What makes an antibody better against a RING-type E3 ubiquitin transferase?

The target is a RING-type E3 ubiquitin transferase from Euteleostomi, with this sequence: MHLSAQANEASSPSQDLSDLPMEEQLRRLQEERTCKVCMDKEVNMVFIPCGHLVVCKECAPSLRKCPICRGLVKGTVRTFLS
The starting antibody Fv has a heavy chain (HC) and a light chain (LC), each numbered sequentially from its first residue: VH: EVQLVESGGGLVQPGGSLRLSCAASGFTDGILADHWVRQAPGKGLEWVASISLISGRTYYADSVKGRFTISADTSKNTAYLQMNSLRAEDTAVYYCARITDILALAYWGQGTLVTVSS VL: DIQMTQSPSSLSASVGDRVTITCRASQSRILFLAWYQQKPGKAPKLLIYSASNLQSGVPSRFSGSRSGTDFTLTISSLQPEDFATYYCQQSNSFPYTFGQGTKVEIK

Folding the sequences together gives this model.
């Protein structure tokens, strides 16, 4: 019920990613995954405790605060997208 | 006190060149990127160019690609915008802006006017 | 390119009014949205970052929210110093794009 209602709103005919050609879907997913600090490498580091996924492995050590929320970074965890 | 100061604007003929400077002072750390944003008289804001101060990677608006070059000299705490092959539609106030600790333009200079006219 | 469509393009309101400005993104999954205030002859000033976070030093009458692709700036009780033009801006992907602006006139 909640999943159906939320899925219905999420799947409404707005500009959802699934409405685009496959090549454009892939391009947008890759852009979303670009590190927002170096603007080059792939995002793969989660900040602890805020949980935001926003930077690459190379940029994470240079940040004391999360660039989304300003939360103090107490640790980082590398993610692997499958 | 944190400050960004643009300079280098002026009147130039079409096809000419200008180099804008953005001198930063008072920033202690956490500097991530510099940007140029322009505003034509009576118009809205238009992003022009960005440079990551971490990687040196640059990005440009389609309207300026191949004509403008953003760069930074971290030893002088200064960003630059080299503008070549200027056109009348490049007439605007040019602001520099800086990203430090969050992904939004928290710091802005007061702008420098560029007028491209015959 | 991500287009940001702002509405209304202008409005007039009285001191004390609740003012709402909307910015609609041309695609979903926009996380990095900011709101700026610009007074005549001045540089823009950051009000809201990451859709809903209030920038330091900005009065608490300003707030931001999101519903799907719609982002909203609210001024809960308009003050005379709030006469300005307001812009949204996405920084999710290049080219970074601004809405066309909303001019707020106090009268």
């Amino acid at each position: 019920m909640h999943l159906s209602a939320q899925a219905n709103e999420a799947s409404s005919p707005s500009q959802d990613l699934s409405d685009l050609p496959m090549e454009e879907q892939l391009r947008r997913l890759q852009e979303e995954r670009t590190c927002k600090v170096c603007m080059d490498k792939e995002v793969n580091m989660v900040f602890i405790p805020c949980g935001h996924l926003v930077v690459c492995k190379e940029c994470a050590p240079s940040l004391r605060k999360c660039p989304i929320c300003r939360g103090l970074v107490k640790g980082t965890v590398r993610t692997f997208l499958s | 006190e944190v400050q960004l100061v643009e300079s280098g604007g002026g009147l130039v003929q079409p096809g000419g060149s200008l180099r804008l400077s953005c001198a930063a002072s008072g920033f202690t750390d956490g500097i991530l990127a510099d940007h140029w944003v322009r505003q034509a008289p009576g118009k809205g804001l238009e992003w022009v160019a960005s440079i990551s101060l971490i990687s040196g990677r640059t990005y440009y608006a389609d309207s300026v690609k191949g004509r403008f070059t953003i760069s930074a000299d971290t030893s002088k705490n200064t960003a630059y915008l080299q503008m070549n092959s200027l056109r009348a539609e490049d007439t605007a106030v040019y602001y520099c802006a800086r990203i430090t600790d969050i992904l939004a333009l928290a710091y802005w200079g007061q702008g420098t006017l560029v007028t491209v006219s015959s | 390119d991500i287009q940001m469509t702002q509405s209304p393009s202008s409005l007039s309101a009285s001191v004390g009014d609740r003012v709402t400005i909307t910015c609609r993104a041309s695609q979903s999954r926009i996380l990095f949205l900011a709101w700026y205030q610009q007074k005549p002859g001045k540089a823009p000033k950051l009000l809201i970052y990451s859709a809903s976070n209030l920038q330091s030093g900005v009065p608490s009458r300003f707030s931001g929210s999101r519903s799907g692709t719609d982002f909203t700036l609210t001024i809960s009780s308009l003050q005379p110093e709030d006469f300005a033009t307001y812009y949204c801006q996405q920084s999710n992907s290049f080219p970074y794009t601004f809405g066309q602006g909303t001019k707020v006139e106090i009268k």
Every structure and every outcome described here is computed; none of the binding has been measured in an assay.

What happens when HC L32V and LC R29E are made together, the first in CDR-H1 and the second in CDR-L1? The pair is predicted to be tolerated, with no real change, and the parent sequence stays as it is. In the parent, HC Leu32 packs against target Val37 and Leu63, while LC Arg29 forms a salt bridge with target Glu32. HC Val32 keeps only Val37, and LC Glu29 has no lasting contact. The pose also shifts, and HC Asp101 gains contacts with target Leu63 and Arg70, which may offset the losses. The two mutations cannot be judged separately.

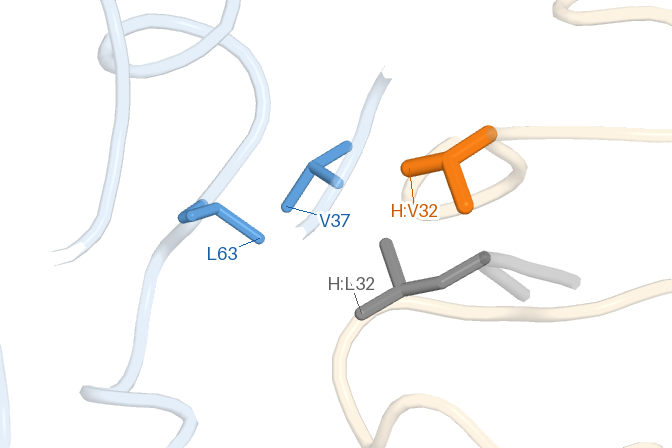
Close-up of HC L32V with target Val37 and Leu63; the old side chain is gray, the new one orange and the target's residues blue. The close-ups each come from a single predicted structure, whose polar contacts are dashed; the text counts only contacts that most of the models share.

What does LC S50R do in CDR-L2? This mutation is predicted to weaken binding, so it is not kept. LC Ser50 is small and polar; it packs on target Ile68 and its side chain hydrogen-bonds to that residue's backbone. The model cannot place Arg50 reliably, so the contacts do not explain the result. One plausible reason is that a large, charged side chain is a poor match for a spot beside a hydrophobic isoleucine.

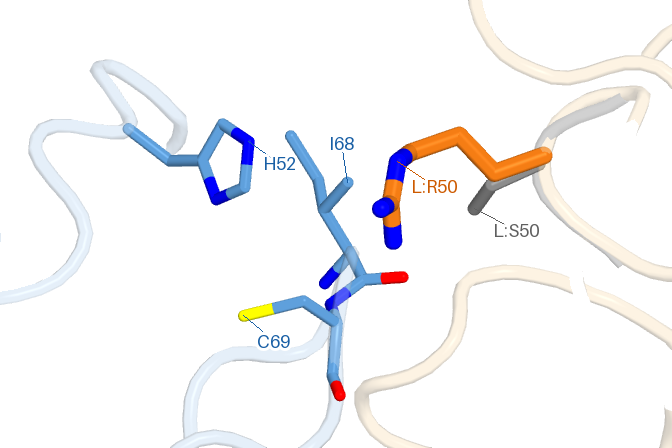
Close-up of LC S50R, laid onto the parent's pose, with target His52, Ile68 and Cys69.

Does a longer acid help at HC position 101, in CDR-H3, through D101E? It is predicted to be harmless but no improvement, and the parent sequence is unchanged. HC Asp101 makes a salt bridge with target Arg70. Glu101 carries the same negative charge, yet it makes only light contact with Arg70 and its neighbors Leu63, Arg64, Lys65 and Pro67. The pose shifts too, and HC Ser52 loses its contacts with target Val37, Cys38 and Met39. Why these losses cost so little is not clear from the contacts.

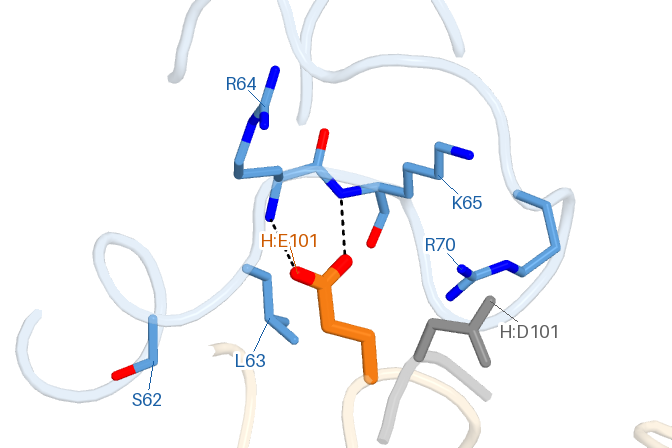
Close-up of HC D101E with target Ser62, Leu63, Arg64, Lys65 and Arg70.

What if LC position 50 becomes hydrophobic instead, through S50L? The complex is predicted to be about as stable as before, and Ser50 remains in the parent sequence. Leu50 still packs on target Ile68 but gives up the hydrogen bond to its backbone. A hydrophobic side chain suits isoleucine, which may compensate for the lost bond. The pose moves as well: HC Ser52 loses its target contacts, while HC Ile54 reaches Cys59 and HC Tyr59 bonds to the backbone of Cys38.

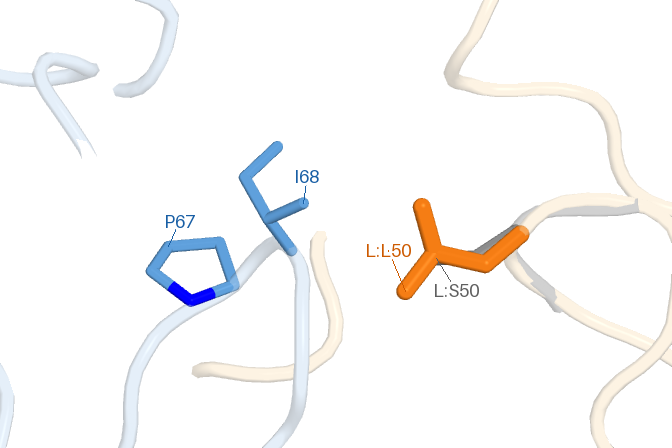
Close-up of LC S50L, with the old binder laid onto the new pose, and target Pro67 and Ile68.

Can a charge do more than a neutral amide at LC position 55, in CDR-L2, through Q55E? The answer is predicted to be neutral, neither tighter nor weaker, and the mutation is not carried forward. LC Gln55 hydrogen-bonds to target Arg70, and Glu55 replaces that bond with a salt bridge. The opposite charges suit each other, but Arg70 already pairs with HC Asp101, so a second acid may add little.

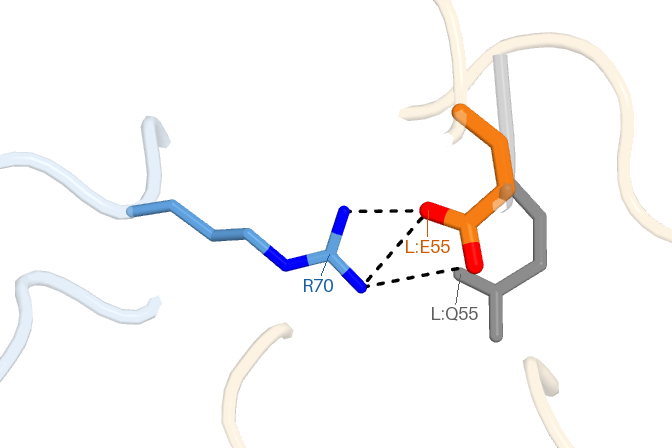
Close-up of LC Q55E with target Arg70.

What follows from LC S28Y + F94I, one in CDR-L1 and the other in CDR-L3? Together they are predicted to strengthen binding, and both enter the parent sequence. LC Ser28 hydrogen-bonds to target Gln15 through both its backbone and its side chain; Tyr28 instead packs on Pro13. LC Ile94 still packs on target Met39, as Phe94 did. The pose shifts, adding a contact between LC Leu31 and Ile68 while HC Ser52 loses its hold on the target. Tyrosine's aromatic ring is a good partner for a proline, which may help, but the share of each mutation is unknown.

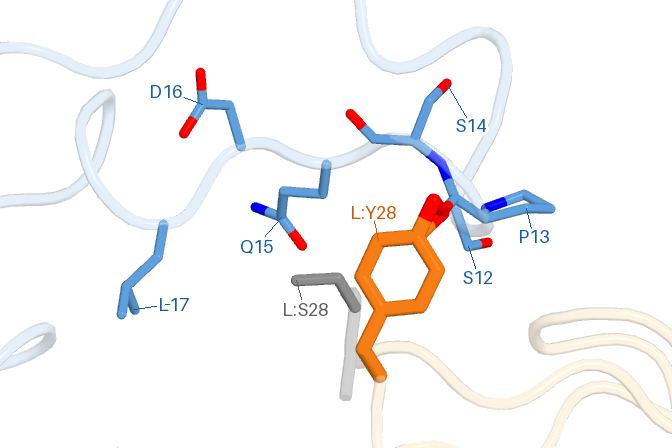
Close-up of LC S28Y with target Ser12, Pro13, Ser14, Gln15, Asp16 and Leu17.

How does LC L31Y fare in CDR-L1, next to the new Tyr28? It is predicted to be tolerated without gain, so Leu31 stays. Leu31 packs on target Ile68, whereas Tyr31 only grazes it. Elsewhere, HC Ile54 gains a contact with Ser62 and LC Ser93 one with Glu31. These small gains may balance the weaker contact at Ile68.

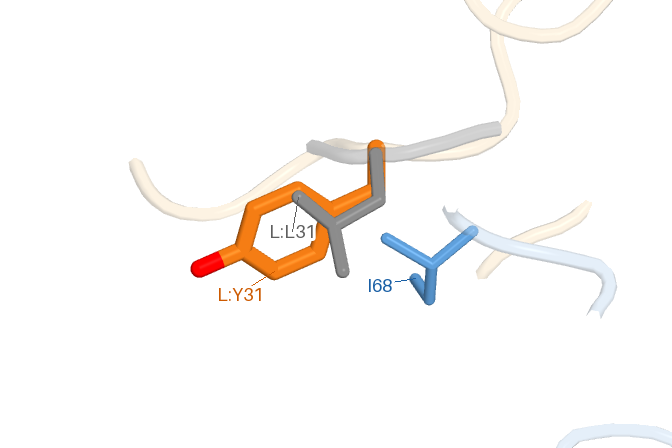
Close-up of LC L31Y with target Ile68.

What changes when a small polar residue in CDR-L2 becomes aromatic, through LC N53F? This mutation is predicted to be advantageous, and Phe53 joins the parent sequence. Asn53 makes only slight contact with target Arg70, but Phe53 packs on both Arg70 and Cys69. A large aromatic ring can cover the long side chain of an arginine, which probably accounts for at least part of the gain.

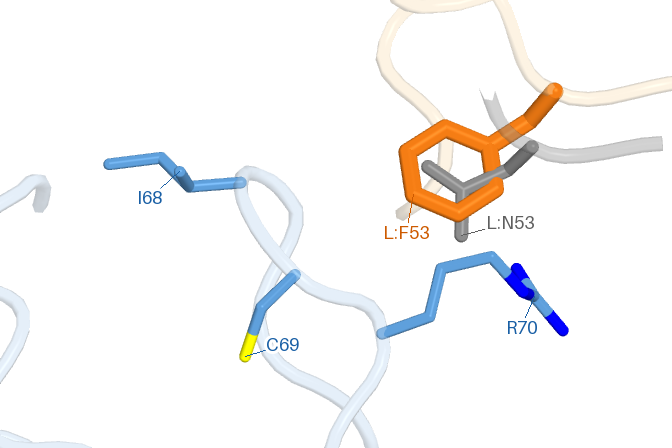
Close-up of LC N53F with target Ile68, Cys69 and Arg70.

And what does LC N92Y do in CDR-L3? It is predicted to stabilize the complex, and Tyr92 is carried forward. Asn92 touches the target only through a backbone hydrogen bond to Lys36. Tyr92 keeps that bond and adds side-chain packing on Glu31 and Lys36. Nearby, LC Gln27 exchanges its hydrogen bond to Arg28 for bonds to Arg27 and Glu31. A large side chain that is both aromatic and polar seems well suited to this charged patch.

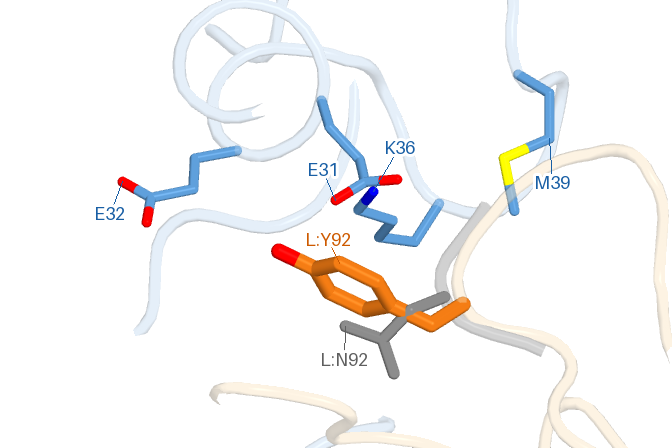
Close-up of LC N92Y with target Glu31, Glu32, Lys36 and Met39.

Would a purely hydrophobic side chain serve as well there, through LC Y92L? It is predicted to be strongly damaging, and Tyr92 stays. Leu92 retains the backbone hydrogen bond to target Lys36 but loses the packing on Glu31 and Lys36. The pose shifts, LC Gln27 loses its bonds to Arg27 and Glu31, and LC Leu31 comes away from Ile68. Leucine has neither the ring nor the polar group of tyrosine, a likely handicap beside charged residues.

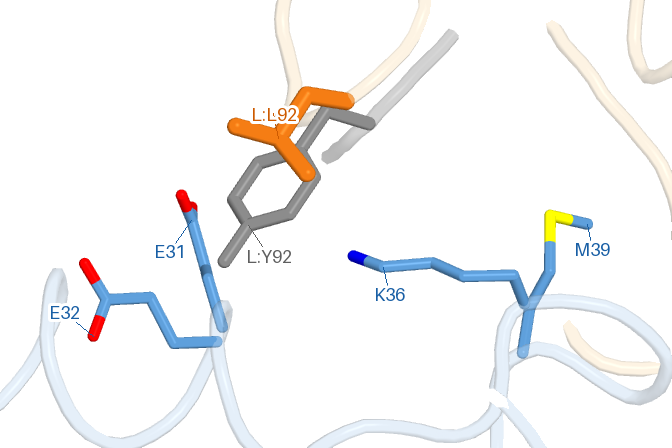
Close-up of LC Y92L with target Glu31, Glu32, Lys36 and Met39.

Does HC position 102, in CDR-H3, need its hydrophobic isoleucine, or will I102T do? The swap is predicted to be harmless, with binding essentially unchanged, and Ile102 is retained. In the current parent, Ile102 makes only marginal contact with target Arg70, and Thr102 does the same. With so little contact to lose, the identity of this side chain probably matters little.

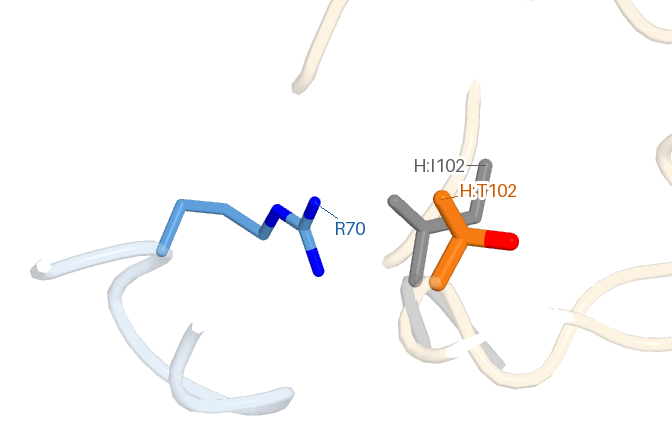
Close-up of HC I102T with target Arg70.

What is the effect of LC F32Y + F53Q, in CDR-L1 and CDR-L2? The pair is predicted to bind much more weakly, and neither mutation is kept. Tyr32 still packs on target Lys36 and Ile68, trading Pro67 for Val54. Gln53 gives up the packing of Phe53 on Arg70 and only brushes Ile68. Contacts from HC Asp101 to Arg70, LC Leu31 to Ile68 and LC Tyr96 to Met39 also disappear, despite a few new ones elsewhere. Loss of the aromatic ring at position 53 is a plausible contributor, but the two mutations are not separated.

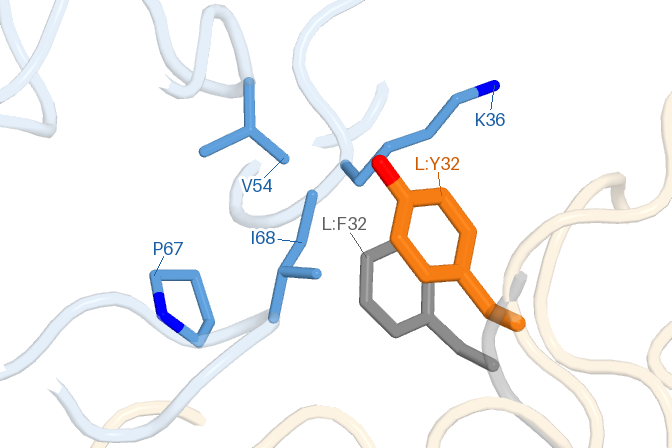
Close-up of LC F32Y with target Lys36, Val54, Pro67 and Ile68.

What do HC A33S + S52V bring, in CDR-H1 and CDR-H2? Together they are predicted to be helpful, and both enter the parent sequence. Neither Ala33 nor Ser52 has a steady target contact in the parent. Ser33 gains none, while Val52 packs on target Cys38, where HC Tyr59 now packs too. HC Ile54 loses Cys59 and HC Leu103 loses Lys36. Hydrophobic valine suits the weakly polar cysteine, a possible reason for the gain, though Ser33 may also play a part.

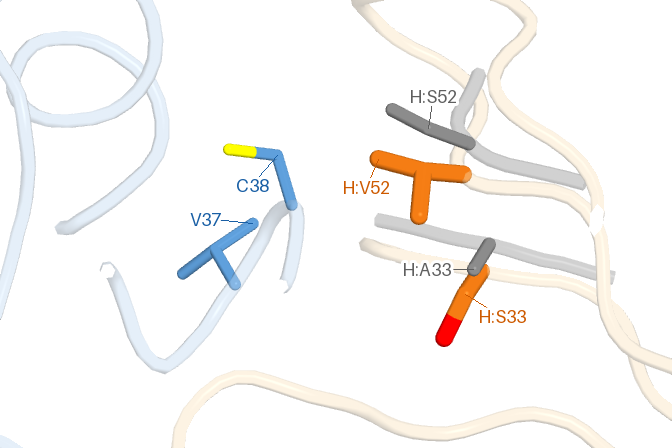
Close-up of HC A33S and S52V with target Val37 and Cys38.

Can a branched hydrophobic residue replace the tyrosine at LC position 92, through Y92I? It is predicted to destabilize the complex, so Tyr92 remains. Ile92 keeps both the backbone hydrogen bond to target Lys36 and some packing on that residue, but it no longer touches Glu31. LC Gln27 also loses its bond to Glu31, and HC Tyr59 its packing on Cys38. As with leucine, the missing aromatic and polar character is the likely weakness.

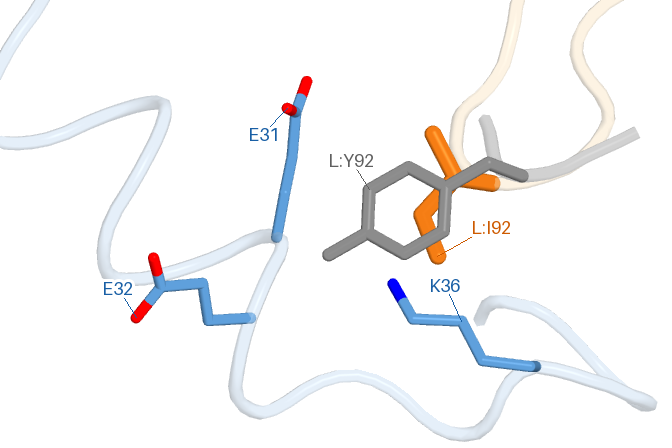
Close-up of LC Y92I with target Glu31, Glu32 and Lys36.

How does the parent sequence respond to LC L31Y + S93A, in CDR-L1 and CDR-L3? The combination is predicted to be neutral, and it is not adopted. Tyr31 now packs on target Ile68, which Leu31 only skims in this parent. Ala93 still packs on Glu31 but cannot form the hydrogen bond that Ser93 makes there, and LC Tyr92 loses its packing on Glu31. The better contact at Ile68 may offset these losses.

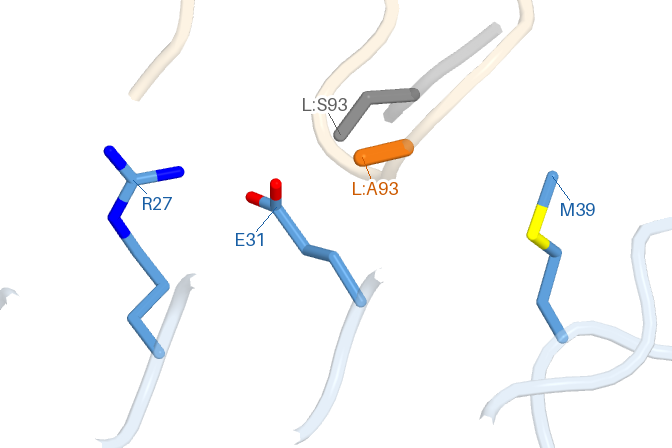
Close-up of LC S93A with target Arg27, Glu31 and Met39.

Which design is best overall? It is the parent sequence that now carries HC A33S + S52V and LC S28Y + N53F + N92Y + F94I. It is predicted to bind much more tightly than the starting antibody, although its modelled interface is only moderately certain. The sequence is: VH: EVQLVESGGGLVQPGGSLRLSCAASGFTDGILSDHWVRQAPGKGLEWVASIVLISGRTYYADSVKGRFTISADTSKNTAYLQMNSLRAEDTAVYYCARITDILALAYWGQGTLVTVSS VL: DIQMTQSPSSLSASVGDRVTITCRASQYRILFLAWYQQKPGKAPKLLIYSASFLQSGVPSRFSGSRSGTDFTLTISSLQPEDFATYYCQQSYSIPYTFGQGTKVEIK

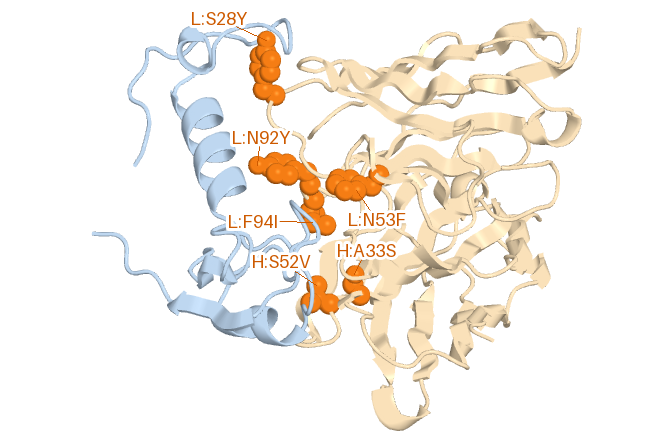
The whole final complex, with the target pale blue, the binder pale orange and the side chains that differ from the start shown as orange spheres.

So what does this target want from a binder? The clearest signal is at LC position 92, where the predictions favor tyrosine over asparagine, leucine and isoleucine beside Glu31 and Lys36; the backbone bond to Lys36 is not enough by itself. At LC position 53 they favor phenylalanine over asparagine, packed on Arg70, and glutamine there is suspect, though it was tried only alongside F32Y. Tyrosine at LC 28 near Pro13, isoleucine at LC 94 on Met39, and valine at HC 52 on Cys38 all look favorable, but each arrived with a partner, so its own value is unproven. LC position 50, beside Ile68, accepts serine or leucine, while arginine is best avoided. Other positions are more forgiving: HC 101 takes either acid near Arg70, HC 102 takes isoleucine or threonine, LC 55 takes glutamine or glutamate, and LC 31 takes leucine or tyrosine. Overall, the predictions favor broad aromatic side chains over the charged light-chain side of the site and a small hydrophobic one at Cys38. They also suggest that gaining or losing a single polar contact often changes little.